User: A tyrosine sits at the end of the last helix of this target, a VRR-NUC domain-containing protein from metagenomes. How does my nanobody meet it?

Target: MKRVTEETMLKGQVKDYLNIMGVFNYPVLQGMGAYKGIPDRIMHFKGQVHYLEIKKPKGELSPHQITFQEQCKEDKINYHVIRTIEDLQIIIEEQYNE

Starting nanobody, numbered sequentially: QVQLVESGGGLVQAGASLRLSCAASGSVFSSVNPVFGWYRQAPGKQRELVAAIIGKRGNTNYADSVKGRFTISRDRAKNMVYLQMNSLKPEDTAVYYCNFVGRRGGRAEISWGQGTQVTVSS

Structure prediction before any mutation:
């Protein structure tokens, strides 16, 4: 945890969790040409696409990330901020409770 | 709140087996489709999911590193969840945590145990 940022470690936890739970997922690499504010990871879950923005526990969304999030809200697109593995556990648990 | 208490950890030699137990308090199985998981955390590493048993059907999932060696199971009547760990390796050394995720009265609830140490010597 201390050797890399908390956020980087959480990204690894999220990837491993989704893979173990059988949830198709893939990262979005930031770089030239990537849409500003695009979330870190995408998962397919319960027939829908979900954006996952991974932040350390006290991390704030950047202005570009806020704009992206607001666009998702307007368009009724699934957008989640993941600050802990528990945030993800709750999203996934809801599917298994149907 | 659900309380979880792990037991069964210890020091063993490589190749040995251990069975971890997780005693759950409260009405965990009155949750709609409860999810139990075993996580582990080695020194200097992130906590990782190793096994899960999901919902009333009890479907199981495993990390690749433990497939074929570890088995998660449960006993609803005793409010127990187990992790049978066979063919233990030094890299399985970690604190093992029981985890519950479910809904009670419409509210999501997450609980963690305090952990039990497993140490596998070469």
């Amino acid at each position: 945890m201390k050797r890399v940022t908390e956020e980087t470690m959480l990204k690894g936890q999220v990837k491993d969790y989704l893979n173990i739970m059988g949830v198709f997922n893939y990262p979005v690499l930031q770089g030239m040409g990537a849409y500003k504010g695009i979330p870190d990871r995408i998962m397919h879950f319960k027939g829908q696409v979900h954006y996952l923005e991974i932040k350390k526990p006290k991390g704030e969304l950047s202005p570009h990330q806020i704009t992206f999030q607001e666009q998702c809200k307007e368009d009724k697109i699934n957008y989640h901020v993941i600050r802990t593995i528990e945030d993800l556990q709750i999203i996934i648990e809801e599917q298994y409770n149907e | 709140q659900v309380q979880l208490v792990e037991s069964g950890g210890g020091l063993v030699q490589a190749g040995a087996s251990l069975r971890l137990s997780c005693a759950a308090s409260g009405s965990v199985f009155s949750s709609v489709n409860p999810v139990f998981g075993w996580y582990r955390q080695a020194p200097g590493k992130q906590r990782e999911l190793v096994a899960a048993i999901i919902g009333k059907r009890g479907n199981t999932n495993y990390a690749d590193s433990v497939k074929g060696r570890f088995t998660i199971s449960r006993d609803r009547a005793k409010n127990m969840v187990y992790l049978q760990m066979n063919s233990l390796k030094p890299e399985d050394t970690a604190v093992y945590y029981c985890n519950f995720v479910g809904r009670r009265g419409g509210r999501a609830e997450i609980s963690w145990g305090q952990g039990t140490q497993v140490t596998v010597s070469s």

Advisor: The binder's Asn33 lies against that tyrosine, Tyr96, and hydrogen-bonds to its backbone. CDR3 follows the same target helix past Glu86, Gln89, Ile90 and Glu93, while framework and CDR2 residues cover the target's Tyr17, Ile20 and Met21. All structures and binding effects here are computed, not measured.

User: Does N99R hurt binding?

Advisor: Yes, predicted binding falls sharply. Asn99 in CDR3 hydrogen-bonds to the target's Gln89, whereas the arginine variant has no reliable placement on the target. The long, charged side chain probably doesn't fit there.

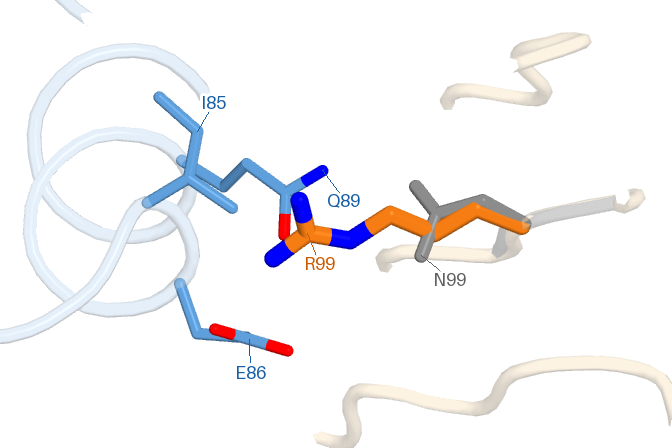
N99R laid onto the earlier pose near the target's Glu86 and Gln89, with the old side chain gray, the new one orange and target residues blue. Here and below, any dashes link polar atoms that lie close in one sampled model; a bond that most other predictions lack is treated as absent in the text.

User: Does G102T improve affinity?

Advisor: No, predicted affinity drops. Gly102 in CDR3 grazes the target's Glu93, and threonine makes no lasting contact. So small a change in contacts doesn't explain the loss.

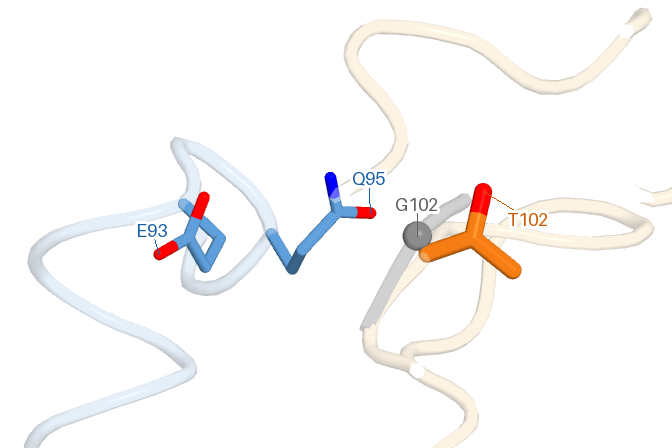
G102T near the target's Glu93 and Gln95.

User: Does G102D make a better binder?

Advisor: No, a much worse one in the predictions, with no dependable pose. Aspartate would bring a negative charge near the target's Glu93, so repulsion is plausible.

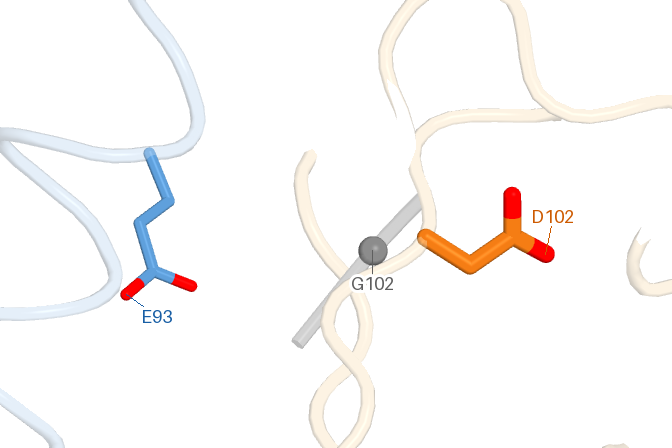
G102D near the target's Glu93.

User: Does N33S weaken binding?

Advisor: No, modelled binding is essentially unchanged. Serine at this CDR1 position keeps both the packing against the target's Tyr96 and the hydrogen bond to its backbone, so either small polar residue seems to serve. The working design remains the starting sequence.

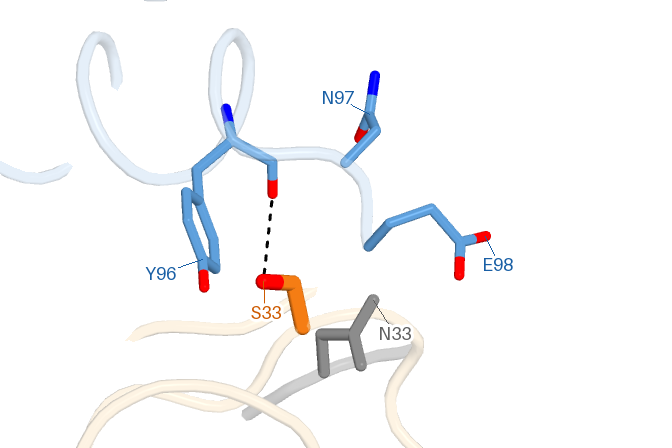
N33S beside the target's Tyr96 and Asn97.

User: Do N61L and V101T together raise affinity?

Advisor: No, expected affinity drops steeply, and the pose becomes uncertain. Asn61 in CDR2 rests on the target's Ile20, and Val101 in CDR3 on its Gln89 and Glu93. One edit removes a polar group and the other adds one, and either could be responsible.

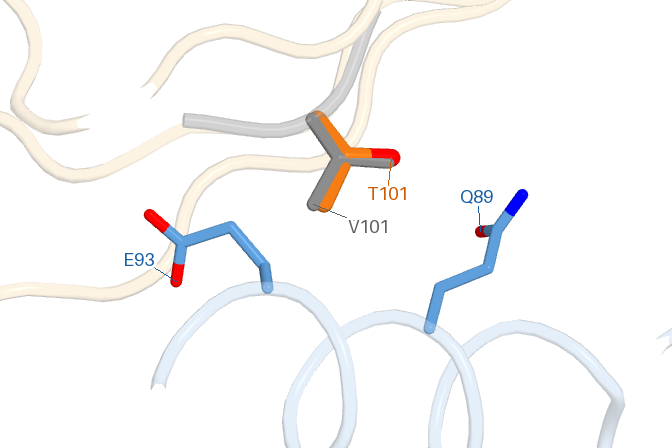
V101T laid onto the earlier pose beside the target's Gln89 and Glu93.

User: Is the binder better with A52V?

Advisor: Yes, it is predicted to bind better. Alanine in CDR2 hardly reaches the target's Met21, while valine packs against both Ile20 and Met21. Its extra methyl groups probably fill a gap over this hydrophobic patch. This variant becomes the working design.

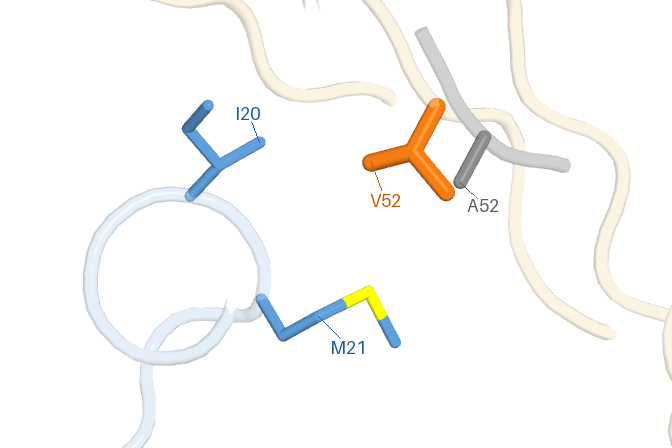
A52V beside the target's Ile20 and Met21.

User: Do N33I, V52M and V101T hurt binding?

Advisor: Yes, predicted binding is far weaker, with no trustworthy pose. Isoleucine lacks Asn33's polar group for bonding to the target's Tyr96, methionine may overfill the space by its Ile20 and Met21, and threonine makes the binder's position 101 more polar. Their effects can't be separated.

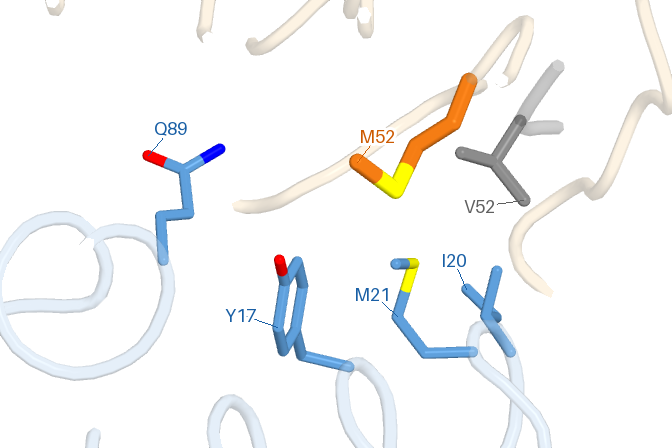
V52M near the target's Tyr17, Ile20 and Met21.

User: Does affinity improve with V32I, V101I and G102P?

Advisor: No, computed affinity falls a long way. Ile101 adds contacts with the target's Ile90 and Asn97, but Ile32 in CDR1 and Pro102 lose their predecessors' faint ones, and the pose shifts. The binder's Arg47 gains a salt bridge to the target's Glu86, while its Asn33 and Gln46 stop packing on the target's Tyr96 and Met9. The new contacts apparently don't compensate.

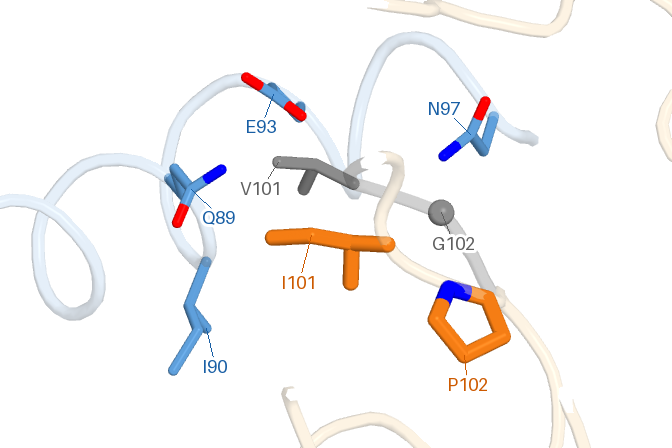
V101I and G102P near the target's Gln89, Ile90, Glu93 and Asn97.

User: Do V35I and A108P make a better binder?

Advisor: Yes, the predictions say they do. Val35 in CDR1 only brushes the target's Met21, whereas isoleucine packs against Met21, Glu93 and Tyr96. In CDR3, proline settles on the target's Ile90, which alanine scarcely reaches, and may stiffen the loop. The binder's Asn33 also gains a backbone hydrogen bond to the target's Asn97. Either edit could drive the gain, and both enter the working design.

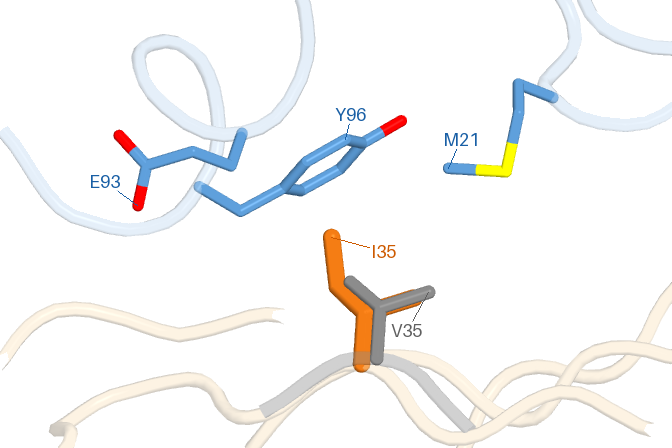
V35I beside the target's Met21, Glu93 and Tyr96.

User: Is binding harmed by G102N with R103Y?

Advisor: Yes, heavily, according to the prediction. Arg103 in CDR3 forms a salt bridge with the target's Glu93; tyrosine loses it and lies against Glu94 instead. Asn102 only skims the target's Asn97, and the binder's Ile35 leaves the target's Met21. The missing charge pair is a likely cause, though it isn't tested alone.

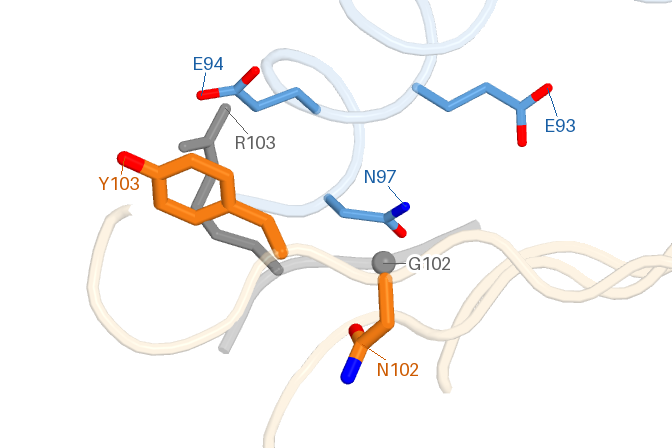
R103Y and G102N near the target's Glu93, Glu94 and Asn97.

User: Do P108A, E109D and I110V improve affinity?

Advisor: No, predicted affinity holds steady. Ala108 keeps the target's Ile90 and adds Glu93 and Glu94, Val110 keeps its Glu86 and Ile90 and adds Gln89, and the binder's position 109 stays clear of the interface. Meanwhile CDR1 loses hydrogen bonds and packing around the target's Tyr96 and Asn97. The changes may cancel, and the working design stays as it is.

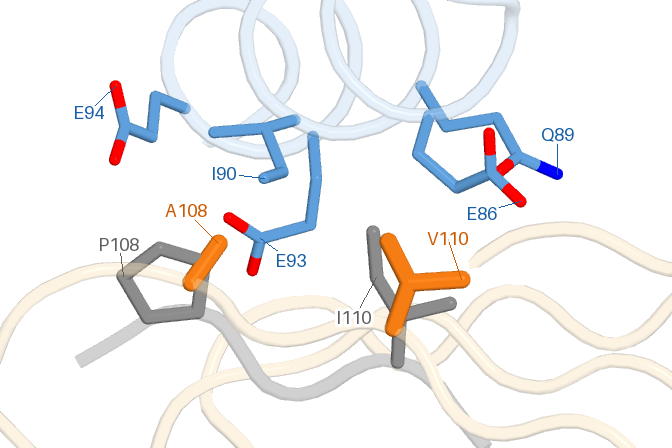
I110V and P108A along the target's Glu86, Gln89, Ile90, Glu93 and Glu94.

User: Is the binder better with I35D, R103G and I110K?

Advisor: No, it is expected to be far worse, and no clear pose emerges. The edits put charges at two hydrophobic contacts, one by the target's Met21 and Tyr96 and one by its Ile90, and remove the salt bridge to its Glu93. Any of these could be costly.

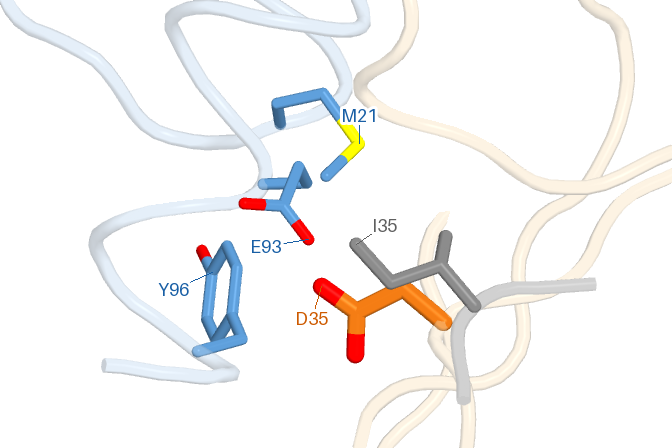
I35D laid onto the earlier pose beside the target's Met21, Glu93 and Tyr96.

User: Do S31P, P108I and I110K hurt binding?

Advisor: Yes, modelled binding drops sharply and the placement is unreliable. Ser31 in CDR1 has no stable contact to lose, though proline could reshape its loop. Pro108 and Ile110 both cover the target's Ile90. Both variants containing I110K fare badly, which casts suspicion on it without isolating it.

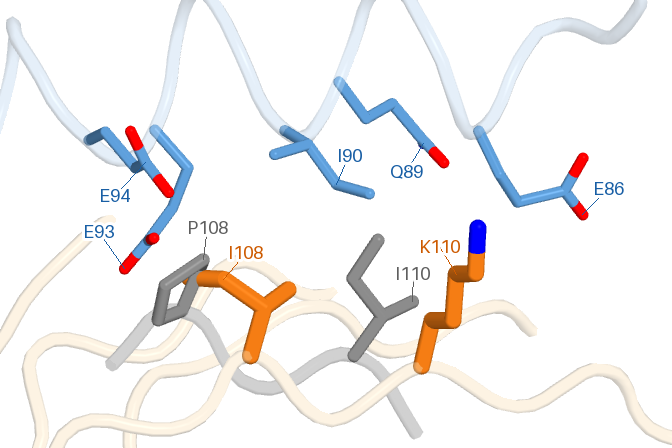
P108I and I110K near the target's Glu86, Ile90 and Glu93.

User: Does V101S alone increase affinity?

Advisor: No, computed affinity drops. Valine packs against the target's Gln89 and Glu93, which serine hardly reaches, and the binder's Ile110 picking up Gln89 doesn't make up for it. These polar residues have carbon-rich stems that seem to favor a nonpolar neighbor, which also fits the losses in the variants with V101T.

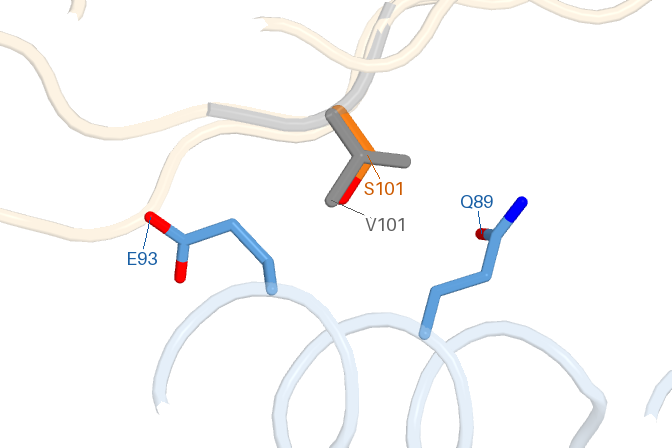
V101S beside the target's Gln89 and Glu93.

User: Do S31G, N99S and G102S make a better binder?

Advisor: No, a far worse one is predicted. Ser99 keeps the hydrogen bond to the target's Gln89, and neither Gly31 nor Ser102 holds a contact. Elsewhere the binder's Tyr39 gains a hydrogen bond to the target's Glu93, but its Asn33 loses those to Tyr96 and Asn97, and its Ile54 slips off Met21. The damage may be indirect, with no single edit clearly to blame.

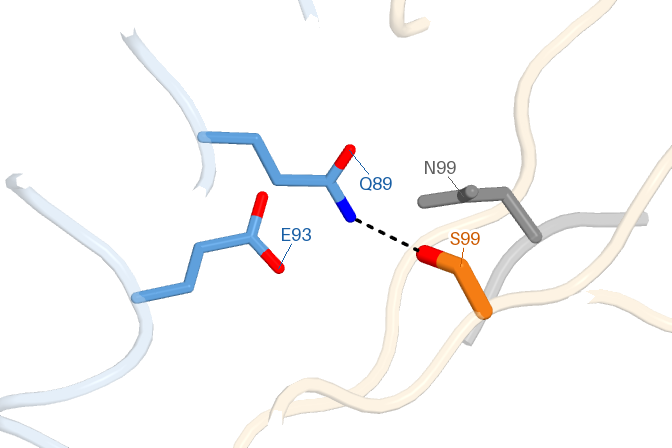
N99S near the target's Gln89 and Glu93.

User: Does G102I hurt binding?

Advisor: No, predicted binding is about the same. Like glycine, isoleucine just grazes the target's Glu93. The binder's Pro108 gains packing on the target's Glu94, while its Asn33 loses a hydrogen bond to Asn97. Bulk or branching alone therefore can't explain the losses with threonine and aspartate; polarity may matter more. The working design keeps glycine.

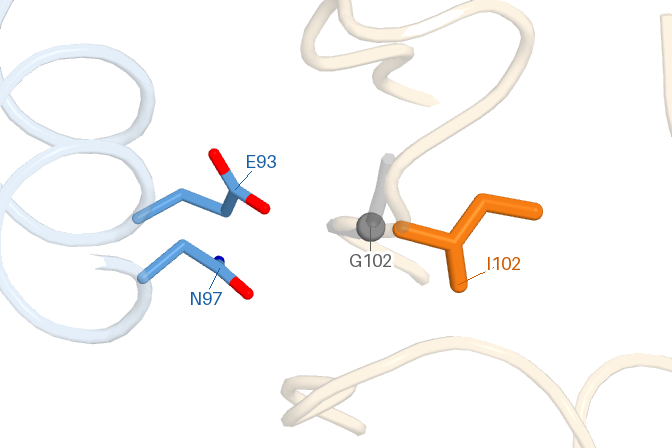
G102I near the target's Glu93 and Asn97.

User: Does I54D improve affinity?

Advisor: No, expected affinity falls. Ile54 in CDR2 spans the target's Met21 and Tyr96, and aspartate keeps only Tyr96. The binder's Ile35 also leaves Met21, although its Arg103 gains a salt bridge to the target's Glu94. A short, charged side chain probably suits this hydrophobic surface poorly.

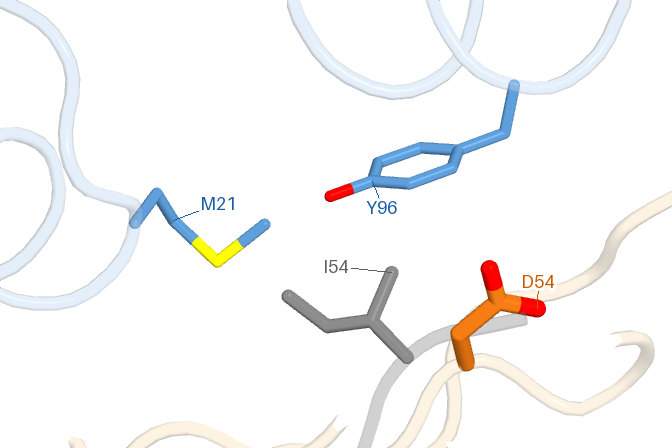
I54D beside the target's Met21 and Tyr96.

User: Is the binder better with I54W, R57N and R104E?

Advisor: Yes, it is predicted to be better. Tryptophan keeps the target's Met21 and Tyr96 and extends to its Phe45 and Ile92. Asn57 in CDR2 lightly touches Tyr96, and the binder's position 104 stays out of contact. The binder's Asn33 trades its hydrogen bond to the target's Tyr96 for one to Asn97, its Ile35 leaves Met21, and its Asn61 loses a hydrogen bond to Ile20. The large ring's wider packing is the likeliest explanation, but removing two arginines could contribute. All three edits join the working design.

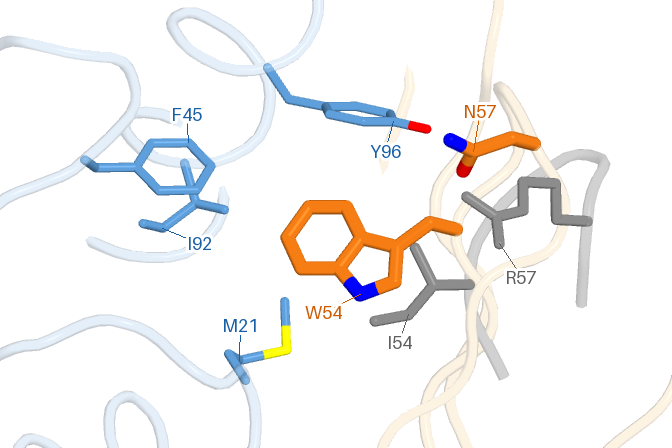
I54W and R57N near the target's Met21, Phe45, Ile92 and Tyr96.

User: Which design is best overall?

Advisor: The one carrying V35I, A52V, I54W, R57N, R104E and A108P. It is predicted to bind far better than the start, with a confidently modelled interface.

Final nanobody: QVQLVESGGGLVQAGASLRLSCAASGSVFSSVNPIFGWYRQAPGKQRELVAVIWGKNGNTNYADSVKGRFTISRDRAKNMVYLQMNSLKPEDTAVYYCNFVGREGGRPEISWGQGTQVTVSS

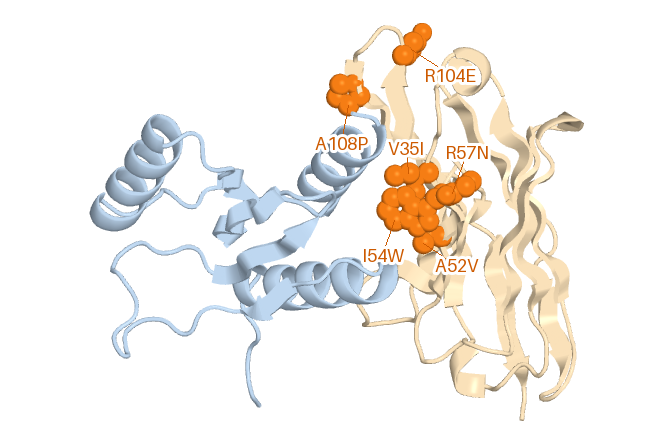
The final complex, with the target pale blue, the binder pale orange and side chains that differ from the start as orange spheres.

User: What does this target want from a binder?

Advisor: The predictions favor hydrophobic cover for the target's Ile20, Met21, Phe45, Ile92 and Tyr96. The binder provides it with valine at 52, isoleucine at 35 and a large aromatic at 54, beside framework Leu49.

Along the target's last helix, they favor a small polar binder residue at 33 by Tyr96 and Asn97, asparagine at 99 for Gln89, valine at 101, arginine at 103 for Glu93, and compact nonpolar residues at 108 and 110 over Ile90. The binder's framework Tyr39, Gln46 and Trp112 add hydrogen bonds, though no edit tests them.

In the binder, they disfavor arginine at 99, serine at 101, threonine or aspartate at 102, and aspartate at 54. Charges at 35 or 110 and losing Arg103 also look risky, but that evidence comes only from combined edits.